The target is the archaeal small ribosomal subunit protein uS9.

Target sequence: MKKIVHVSGKRKTSVARATIKPGNGNIRINSVPLEIYEPELARLKIQEPLILASDFIDLNNVDIKVNVKGGGVFGQADAIRSSIARGLVEFTGSDELLRVYLKYDRTMIAGDHRQTEPHKPSQSRKGPRHKRQKSYR

Starting nanobody, numbered sequentially like the target: QGQLVESGGGLVQPGGSLRLSCADAGSTFSNYLMAWYRQAPGKERELVARILRDTHTKYADFVKGRFTISRDNAKSTLYLQMNSLKPEDTAMYYCARLELIRLRLKPYWGQGTRVTVSA

Structure prediction before any mutation:
């Protein structure tokens, strides 16, 4: 029966948490349906694990809910993509799907091990940029 | 979303080669799942090959080893290199952009280019 999967994915400061369960094909990111998730390039990136999984599972029989925080739009898209990929591997239990994901883009599965070095943290440019640059303009 | 325009078809002898091209004017070409299909006279369209980005390819069983799908994202162009052609490869060849709509892959077809393989 009922199988509910909870997984996370990360990209830089973006953290996504995916819940995958049996359902009717509802896929939502922060309550927004994937079909209208903007921008298009982020949506297409998020769709990649779904396209790759289509040979392994009928996605119309699952619901996927992702909550994502932190980072920018494309960092979030990467975190969401990773959470969905890891979640679908666990939900299906398919080693072949895992192999497909790893061959396609290893960072979908092991993304948090590929963190860029913070050799130039936003802190060096952080602080009220307007205050330092524009004397309150 | 641009039109798909195929080219490179023609008449070729068995054992010969052709390179099909498909131009797509879309600005997000590199992110779409792209495919080649073919339709022989009296038969239904069938998948030949598909490619997601430039890293994930899938080929029909009848193609194995003879055709290669590729793409040049800078030129927004999809290719099918066809080697060791056989008379049974005679068909209209179609470029398709596959879009995930309501969790189904929906093809958006080009106009097709004819390939004829005859002695």
């Amino acid at each position: 029966m009922k199988k509910i999967v909870h997984v996370s994915g990360k990209r830089k400061t973006s953290v996504a948490r995916a819940t995958i369960k049996p359902g009717n094909g509802n896929i939502r990111i922060n309550s927004v349906p994937l079909e209208i998730y903007e921008p298009e390039l982020a949506r297409l990136k998020i769709q990649e694990p779904l396209i790759l999984a289509s040979d392994f599972i009928d996605l119309n029989n699952v619901d996927i809910k992702v909550n994502v925080k932190g980072g920018g739009v494309f960092g979030q898209a990467d975190a969401i993509r990773s959470s969905i990929a890891r979640g679908l591997v666990e939900f299906t239990g398919s080693d072949e799907l895992l192999r497909v994901y790893l061959k396609y883009d290893r960072t979908m599965i092991a993304g948090d091990h590929r963190q860029t070095e913070p050799h130039k943290p936003s802190q060096s440019r952080k602080g009220p940029r307007h205050k330092r640059q524009k004397s309150y303009r | 979303q641009g039109q798909l325009v195929e080219s490179g078809g023609g008449l070729v002898q068995p054992g010969g080669s052709l390179r099909l091209s498909c131009a797509d004017a879309g600005s997000t070409f590199s992110n779409y799942l792209m495919a080649w299909y073919r339709q022989a006279p009296g038969k239904e369209r069938e998948l030949v090959a598909r490619i997601l980005r430039d890293t994930h390819t899938k080929y029909a069983d009848f193609v194995k080893g003879r055709f290669t799908i590729s793409r040049d994202n800078a030129k927004s162009t999809l290719y099918l290199q066809m080697n060791s052609l056989k008379p049974e490869d005679t068909a209209m060849y179609y470029c398709a952009r596959l879009e995930l709509i309501r969790l189904r892959l929906k093809p958006y077809w080009g106009q097709g280019t004819r390939v004829t393989v005859s002695a």

Every structure and every effect on binding described here is a computer prediction, not a measurement.

## Step 1: A ring at position 31

What does N31Y do in the nanobody's CDR1 loop? The design ranks about the same, so N31 stays. Asparagine rests against the target's L44, while tyrosine also reaches L41 and K45 on the same helix. Covering more surface brings no predicted gain here.

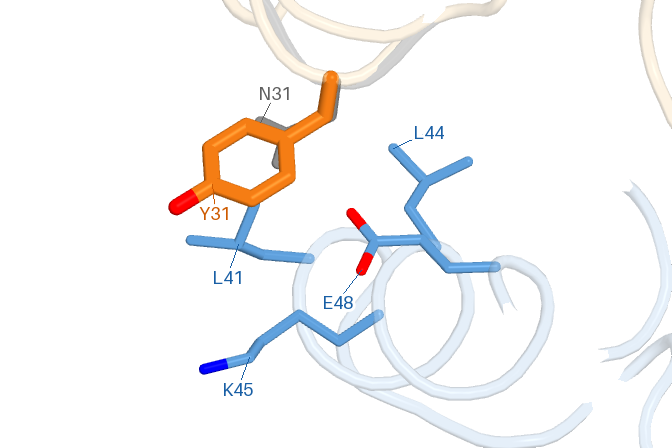
N31Y beside target L41, L44, K45 and E48, with the old side chain gray, the new one orange and target residues blue. Here and below, any dashes link polar atoms that lie close in one sampled model; only those that persist from model to model count as bonds in the text.

## Step 2: Charges in CDR2

How does the starting design respond to R53E with K58H? It ranks far worse, and both mutations are dropped. R53 forms a salt bridge with target E48 and a hydrogen bond to Y104, while K58 pairs with target D55. The mutant cannot be placed reliably, so its contacts are unknown. Removing two positive charges and adding a negative one probably suits this acidic patch poorly.

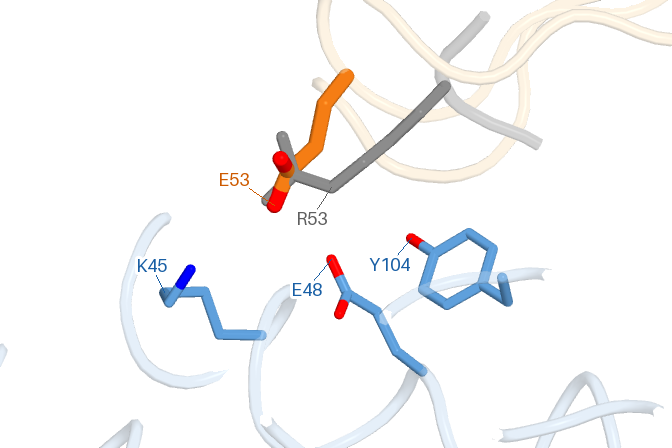
R53E near target K45, E48 and Y104.

## Step 3: Lysine and tryptophan in CDR1

What about T28K together with Y32W? Predicted binding is essentially unchanged, and neither is kept. T28 lies against target E40 and L41, and Y32 hydrogen-bonds to E40 and touches L44. Neither replacement holds a steady contact, so the contacts do not explain why the ranking holds up.

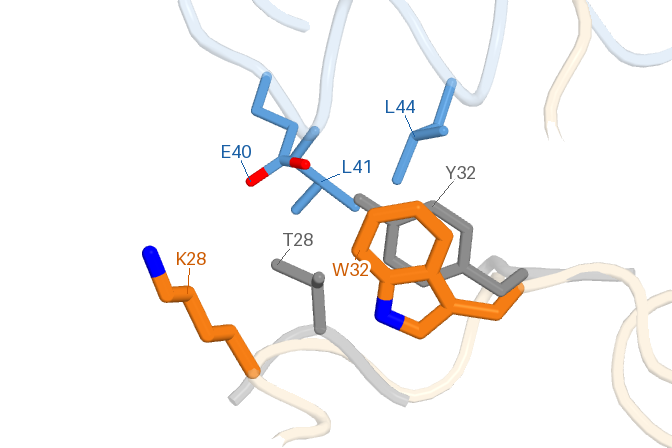
T28K and Y32W beside target E40, L41 and L44.

## Step 4: Tyrosine at position 28

Does T28Y alone make a difference? It ranks better and becomes the best design so far. Tyrosine meets the same target residues as threonine, E40 and L41. Its broad ring may cover the leucine and the carbon stem of the glutamate more fully.

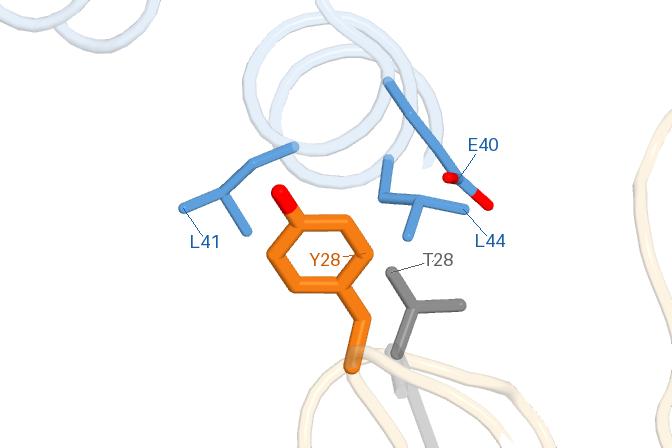
T28Y next to target E40, L41 and L44.

## Step 5: The tyrosine's hydroxyl

What happens when Y28F removes the hydroxyl? The ranking stays about level, and Y28 remains. Phenylalanine sits against target E40 and L41 just as tyrosine does, suggesting that the ring is the useful part.

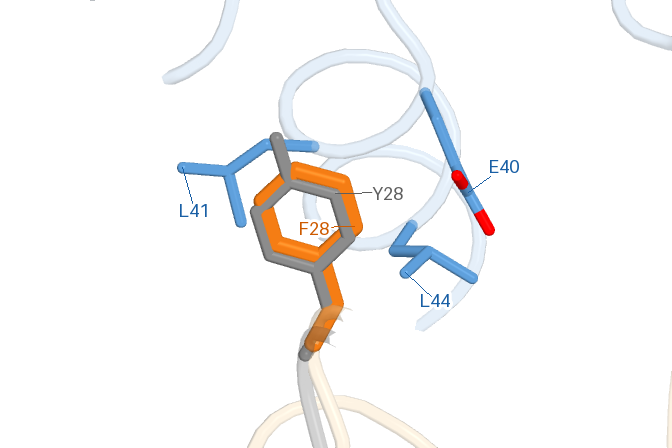
Y28F alongside target E40, L41 and L44.

## Step 6: Moving a positive charge

How does Y32R in CDR1 fare with K106I in CDR3? Predicted binding is stronger, and both mutations are carried forward. Tyrosine's hydrogen bond to target E40 becomes a salt bridge, although its contact with L44 goes, as does the bond from binder R53 to target Y104. Position 106 has no lasting contact before or after. The new charge pair is the likelier cause, but neither mutation is tested alone.

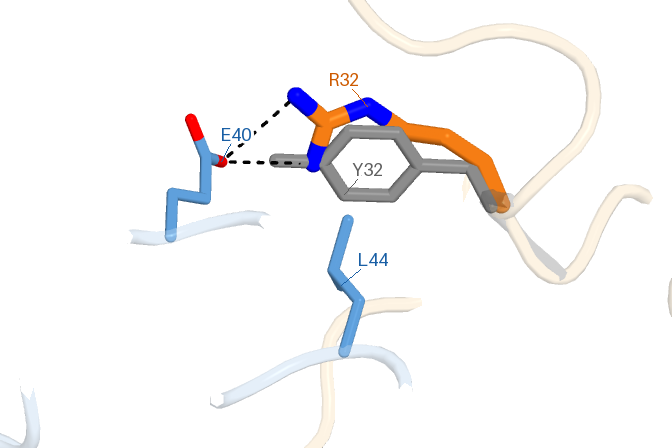
Y32R near target E40 and L44.

## Step 7: Leucine and arginine in CDR2

What comes of pairing H56L with K58R? The design ranks worse, and the pair is set aside. Leucine keeps histidine's contacts with target L52 and Y104 and adds K103, while arginine preserves the salt bridge to D55. Binder R53 regains its hydrogen bond, and target I51 trades contact with binder L52 for binder L100. Nothing here clearly accounts for the decline.

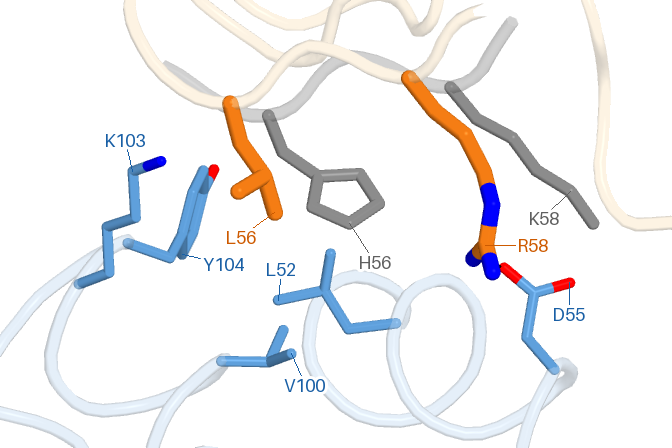
H56L and K58R among target L52, D55, V100, K103 and Y104.

## Step 8: Aromatics in two loops

Where do L33W in CDR1 and R102Y in CDR3 take the design? Predicted binding is far weaker, so neither stays. R102 only grazes target E35 and N60, whereas tyrosine settles against E35. Tryptophan touches target I51 as leucine does, but binder L52 loses its own contact with I51. The bulky ring may crowd its neighbor, though this step cannot separate the two mutations.

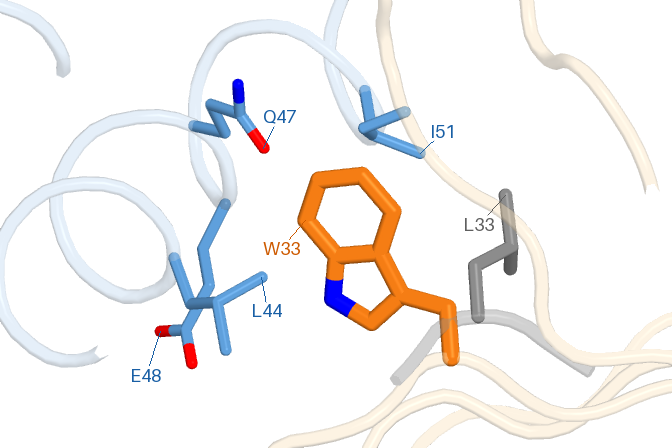
L33W beside target L44, Q47, E48 and I51.

## Step 9: An isomer at position 52

Does L52I in the binder's CDR2 matter? It ranks worse, and leucine is retained. Both side chains contact target I51, L52 and Y104, but isoleucine no longer reaches E48. Branching closer to the backbone may fill this space less well, even though binder R53 recovers its hydrogen bond to Y104.

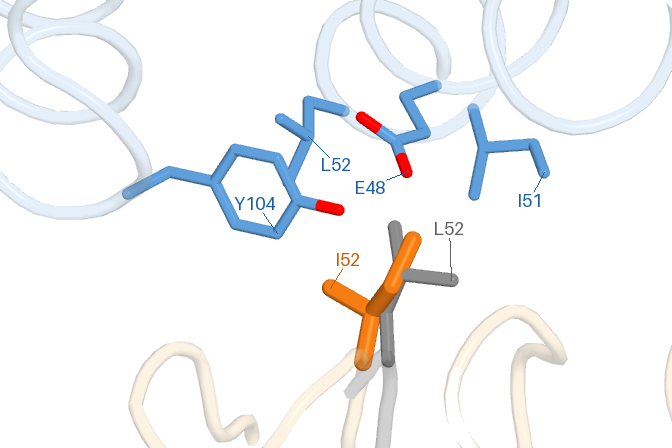
Binder L52I with target E48, I51, L52 and Y104.

## Step 10: Phenylalanine and valine

And L52F, combined with L98V in CDR3? This ranks better, and both join the best design so far. Phenylalanine keeps leucine's contacts with target E48, I51, L52 and Y104, plausibly filling this largely hydrophobic patch more snugly. Position 98 makes no steady contact either way, but could influence the loop's shape, so the credit cannot be assigned.

Elsewhere, binder R53 bonds to target Y104 again, and binder R102 gains hydrogen bonds to target N26 and the backbone of N24. Contacts from binder N31 to target L41 and from binder L103 to target N60 disappear.

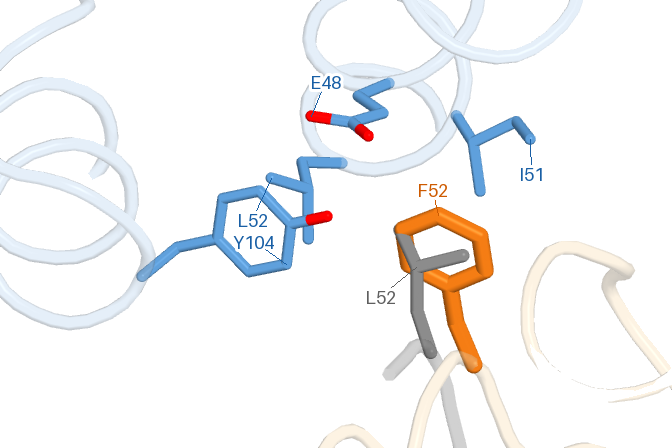
Binder L52F with target E48, I51, L52 and Y104.

## Step 11: Leucine at position 104

What is the effect of R104L in CDR3? Predicted binding weakens, so arginine stays. Either residue leans on target N60, but the mutant loses the hydrogen bonds from binder R53 to target Y104 and from binder R102 to the target's N24 backbone. The cost may be indirect, through a shift in how the loops sit.

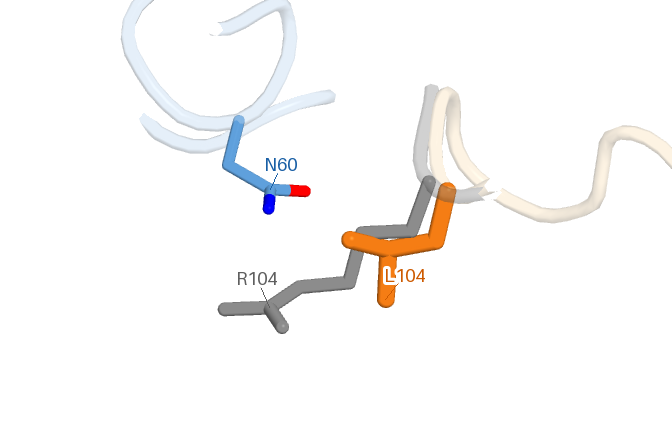
R104L next to target N60.

## Step 12: Rearranging charge in CDR3

What if I101R accompanies R104V? The result ranks far worse and is discarded. Position 101 only brushes target E35 with either side chain, so the new arginine gains no salt bridge. Valine scarcely reaches target N60, which R104 rests against. Binder R102 loses its hydrogen bonds to target N24 and N26, and binder R50 its bond to S54. Preserving the loop's net charge appears not to be enough.

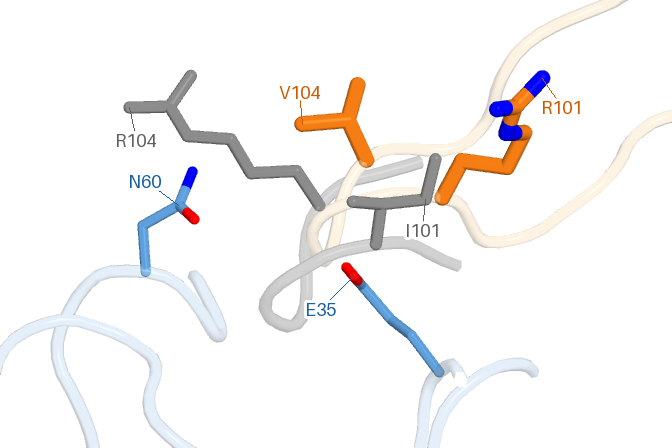
I101R and R104V near target E35 and N60.

## Step 13: Histidine at position 103

How does CDR3 take to L103H? Predicted binding is much weaker, and L103 is kept. Leucine nestles among target G25, I27, L50, L59 and I64. Histidine retains G25 and L59 and hydrogen-bonds to N60, but leaves the others. Binder R102 also loses its bonds to N24 and N26, and R104 its contact with N60. A polar ring seems a poor match for this hydrophobic pocket.

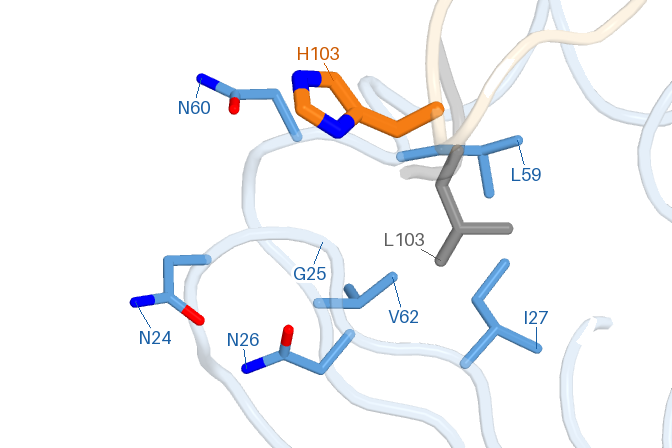
L103H among target G25, I27, L59, N60 and their neighbors.

## Step 14: Tryptophan at position 33

What does L33W do by itself? It ranks far worse, so leucine remains. Both residues touch target I51, yet with tryptophan, binder R50, R102 and L103 lose their links to target S54, N24 and I64, respectively. The extra bulk probably disturbs the surrounding fit, and may explain much of step 8 too.

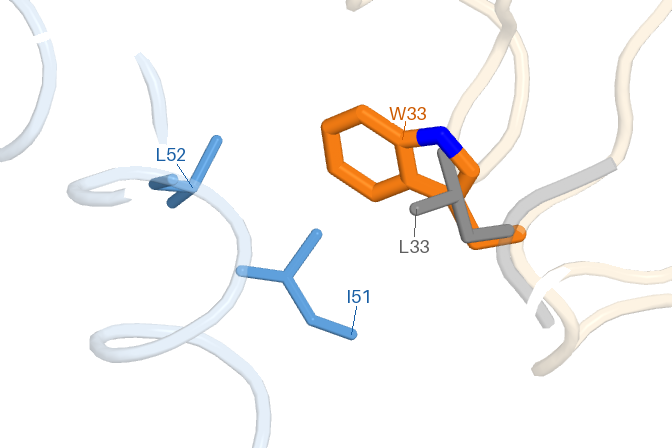
L33W beside target I51 and L52.

## Step 15: Two glycines

What follows when Y28G and R102G remove two side chains? Predicted binding falls sharply, and neither is adopted. G28 gives up tyrosine's contacts with target E40, L41 and L44. G102 keeps a backbone hydrogen bond to target E35 but loses arginine's bonds to N24 and N26. Binder R32 also parts from E40, and R53 loses its bond to Y104. New contacts from binder L103 to target G25, N26 and V62 apparently cannot compensate.

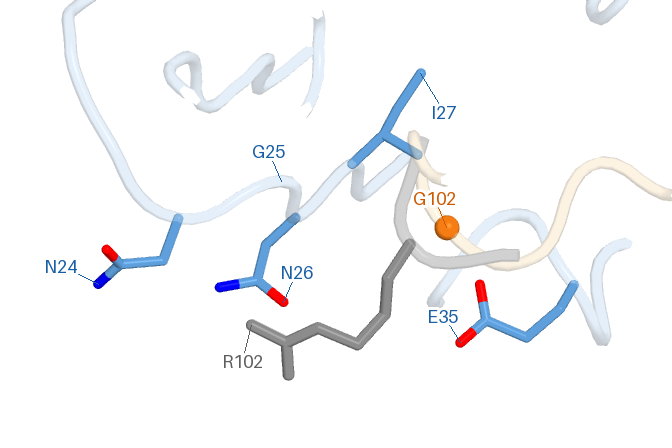
R102G near target N24, G25, N26, I27 and E35.

## Step 16: Positions 53 and 103

How do R53W and L103I perform together? They rank far worse and are left behind. Tryptophan still lies against target Y104, but lacks arginine's hydrogen bond to it and the salt bridge to E48. Isoleucine keeps target G25, I27 and L59, trading L50 and I64 for N60. Binder H56 and L100 gain contacts, while R50 and R102 lose hydrogen bonds. The missing charge, a poorer pocket fit or both could be responsible.

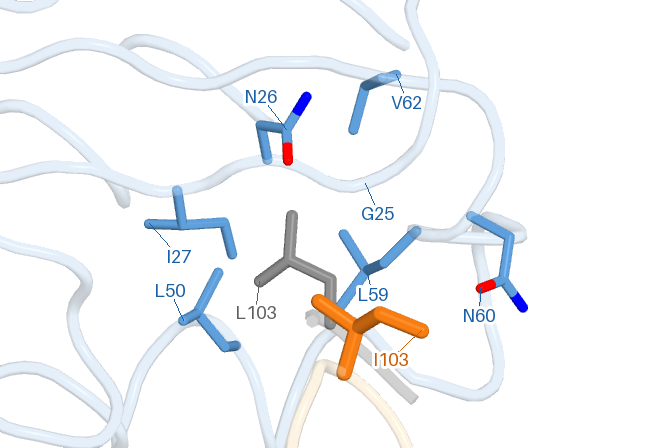
L103I among target G25, I27, L50, L59, N60 and their neighbors.

## Step 17: Glycine and arginine in CDR1

What does S27G with Y28R bring? The design ranks worse, so S27 and Y28 stay. Serine only skims target E40, and glycine has no stable contact. Arginine forms a salt bridge to E40 and still touches L44, but loses L41. With binder R32 already paired to E40, another charge may be worth less than the ring, though glycine's flexibility could also contribute.

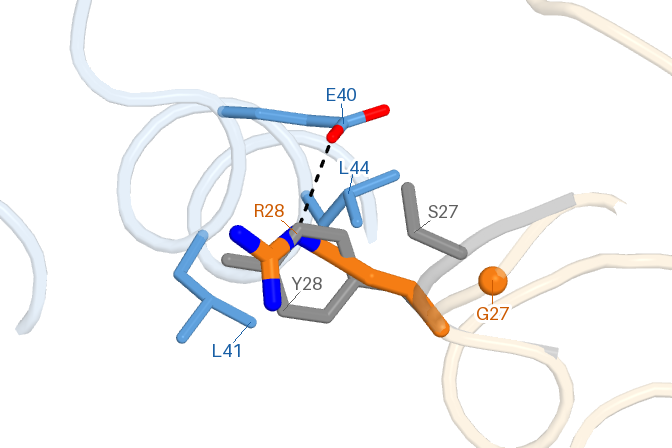
S27G and Y28R beside target E40, L41 and L44.

## Step 18: Positions 32 and 105

How does R32H combine with L105Y in CDR3? Predicted binding is weaker, and both are rejected. Histidine touches target L44 in place of arginine's salt bridge to E40. Tyrosine keeps leucine's contact with target S54, adding I51 and a hydrogen bond to the L50 backbone. Binder R102 meanwhile loses its bonds to target N24 and E35. The losses plausibly outweigh the additions.

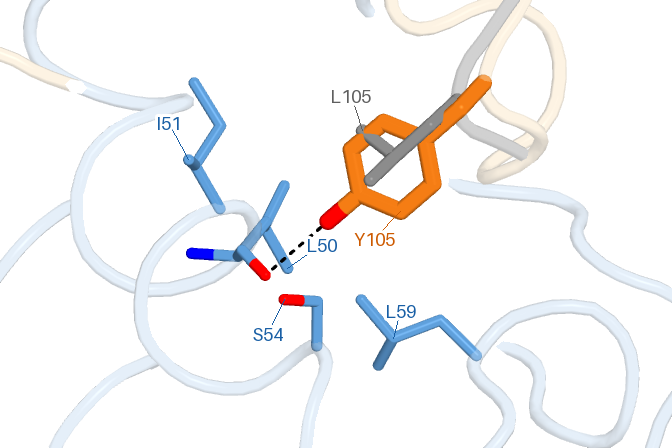
L105Y near target L50, I51, S54 and L59.

## What uS9 wants from a binder

The best design overall comes from step 10. It carries T28Y, Y32R, L52F, L98V and K106I, ranks far better than the start, and has a confidently predicted interface.

Final sequence: QGQLVESGGGLVQPGGSLRLSCADAGSYFSNRLMAWYRQAPGKERELVARIFRDTHTKYADFVKGRFTISRDNAKSTLYLQMNSLKPEDTAMYYCARVELIRLRLIPYWGQGTRVTVSA

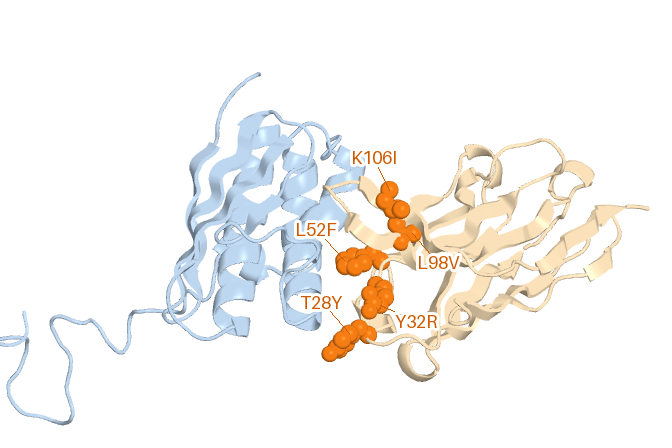
The final complex, with the target pale blue, the binder pale orange and side chains that differ from the start as orange spheres.

The predictions favor closely fitted hydrophobic side chains. An aromatic ring at binder position 28 covers target E40, L41 and L44, with tyrosine and phenylalanine doing about equally well. Leucine suits position 33 against target I51, and position 103 in the pocket lined by target I27, L50, L59 and I64. Phenylalanine at 52, introduced together with V98, fits the patch around target I51, L52 and Y104.

Around these contacts, the predictions favor positive charges facing the target's acidic residues: binder R32 with E40, R53 with E48, and R50 and K58 with D55. In CDR3, R102 hydrogen-bonds to the target's loops at N24, N26 and E35, and R104 rests on N60.

Single mutations argue against tryptophan at 33, isoleucine at 52, histidine at 103 and leucine at 104. Paired mutations suggest, less directly, keeping the arginines at 32, 53 and 102, along with H56 and K58. An added contact is not enough to strengthen predicted binding, especially when the existing salt bridges, hydrogen bonds or pocket fit give way.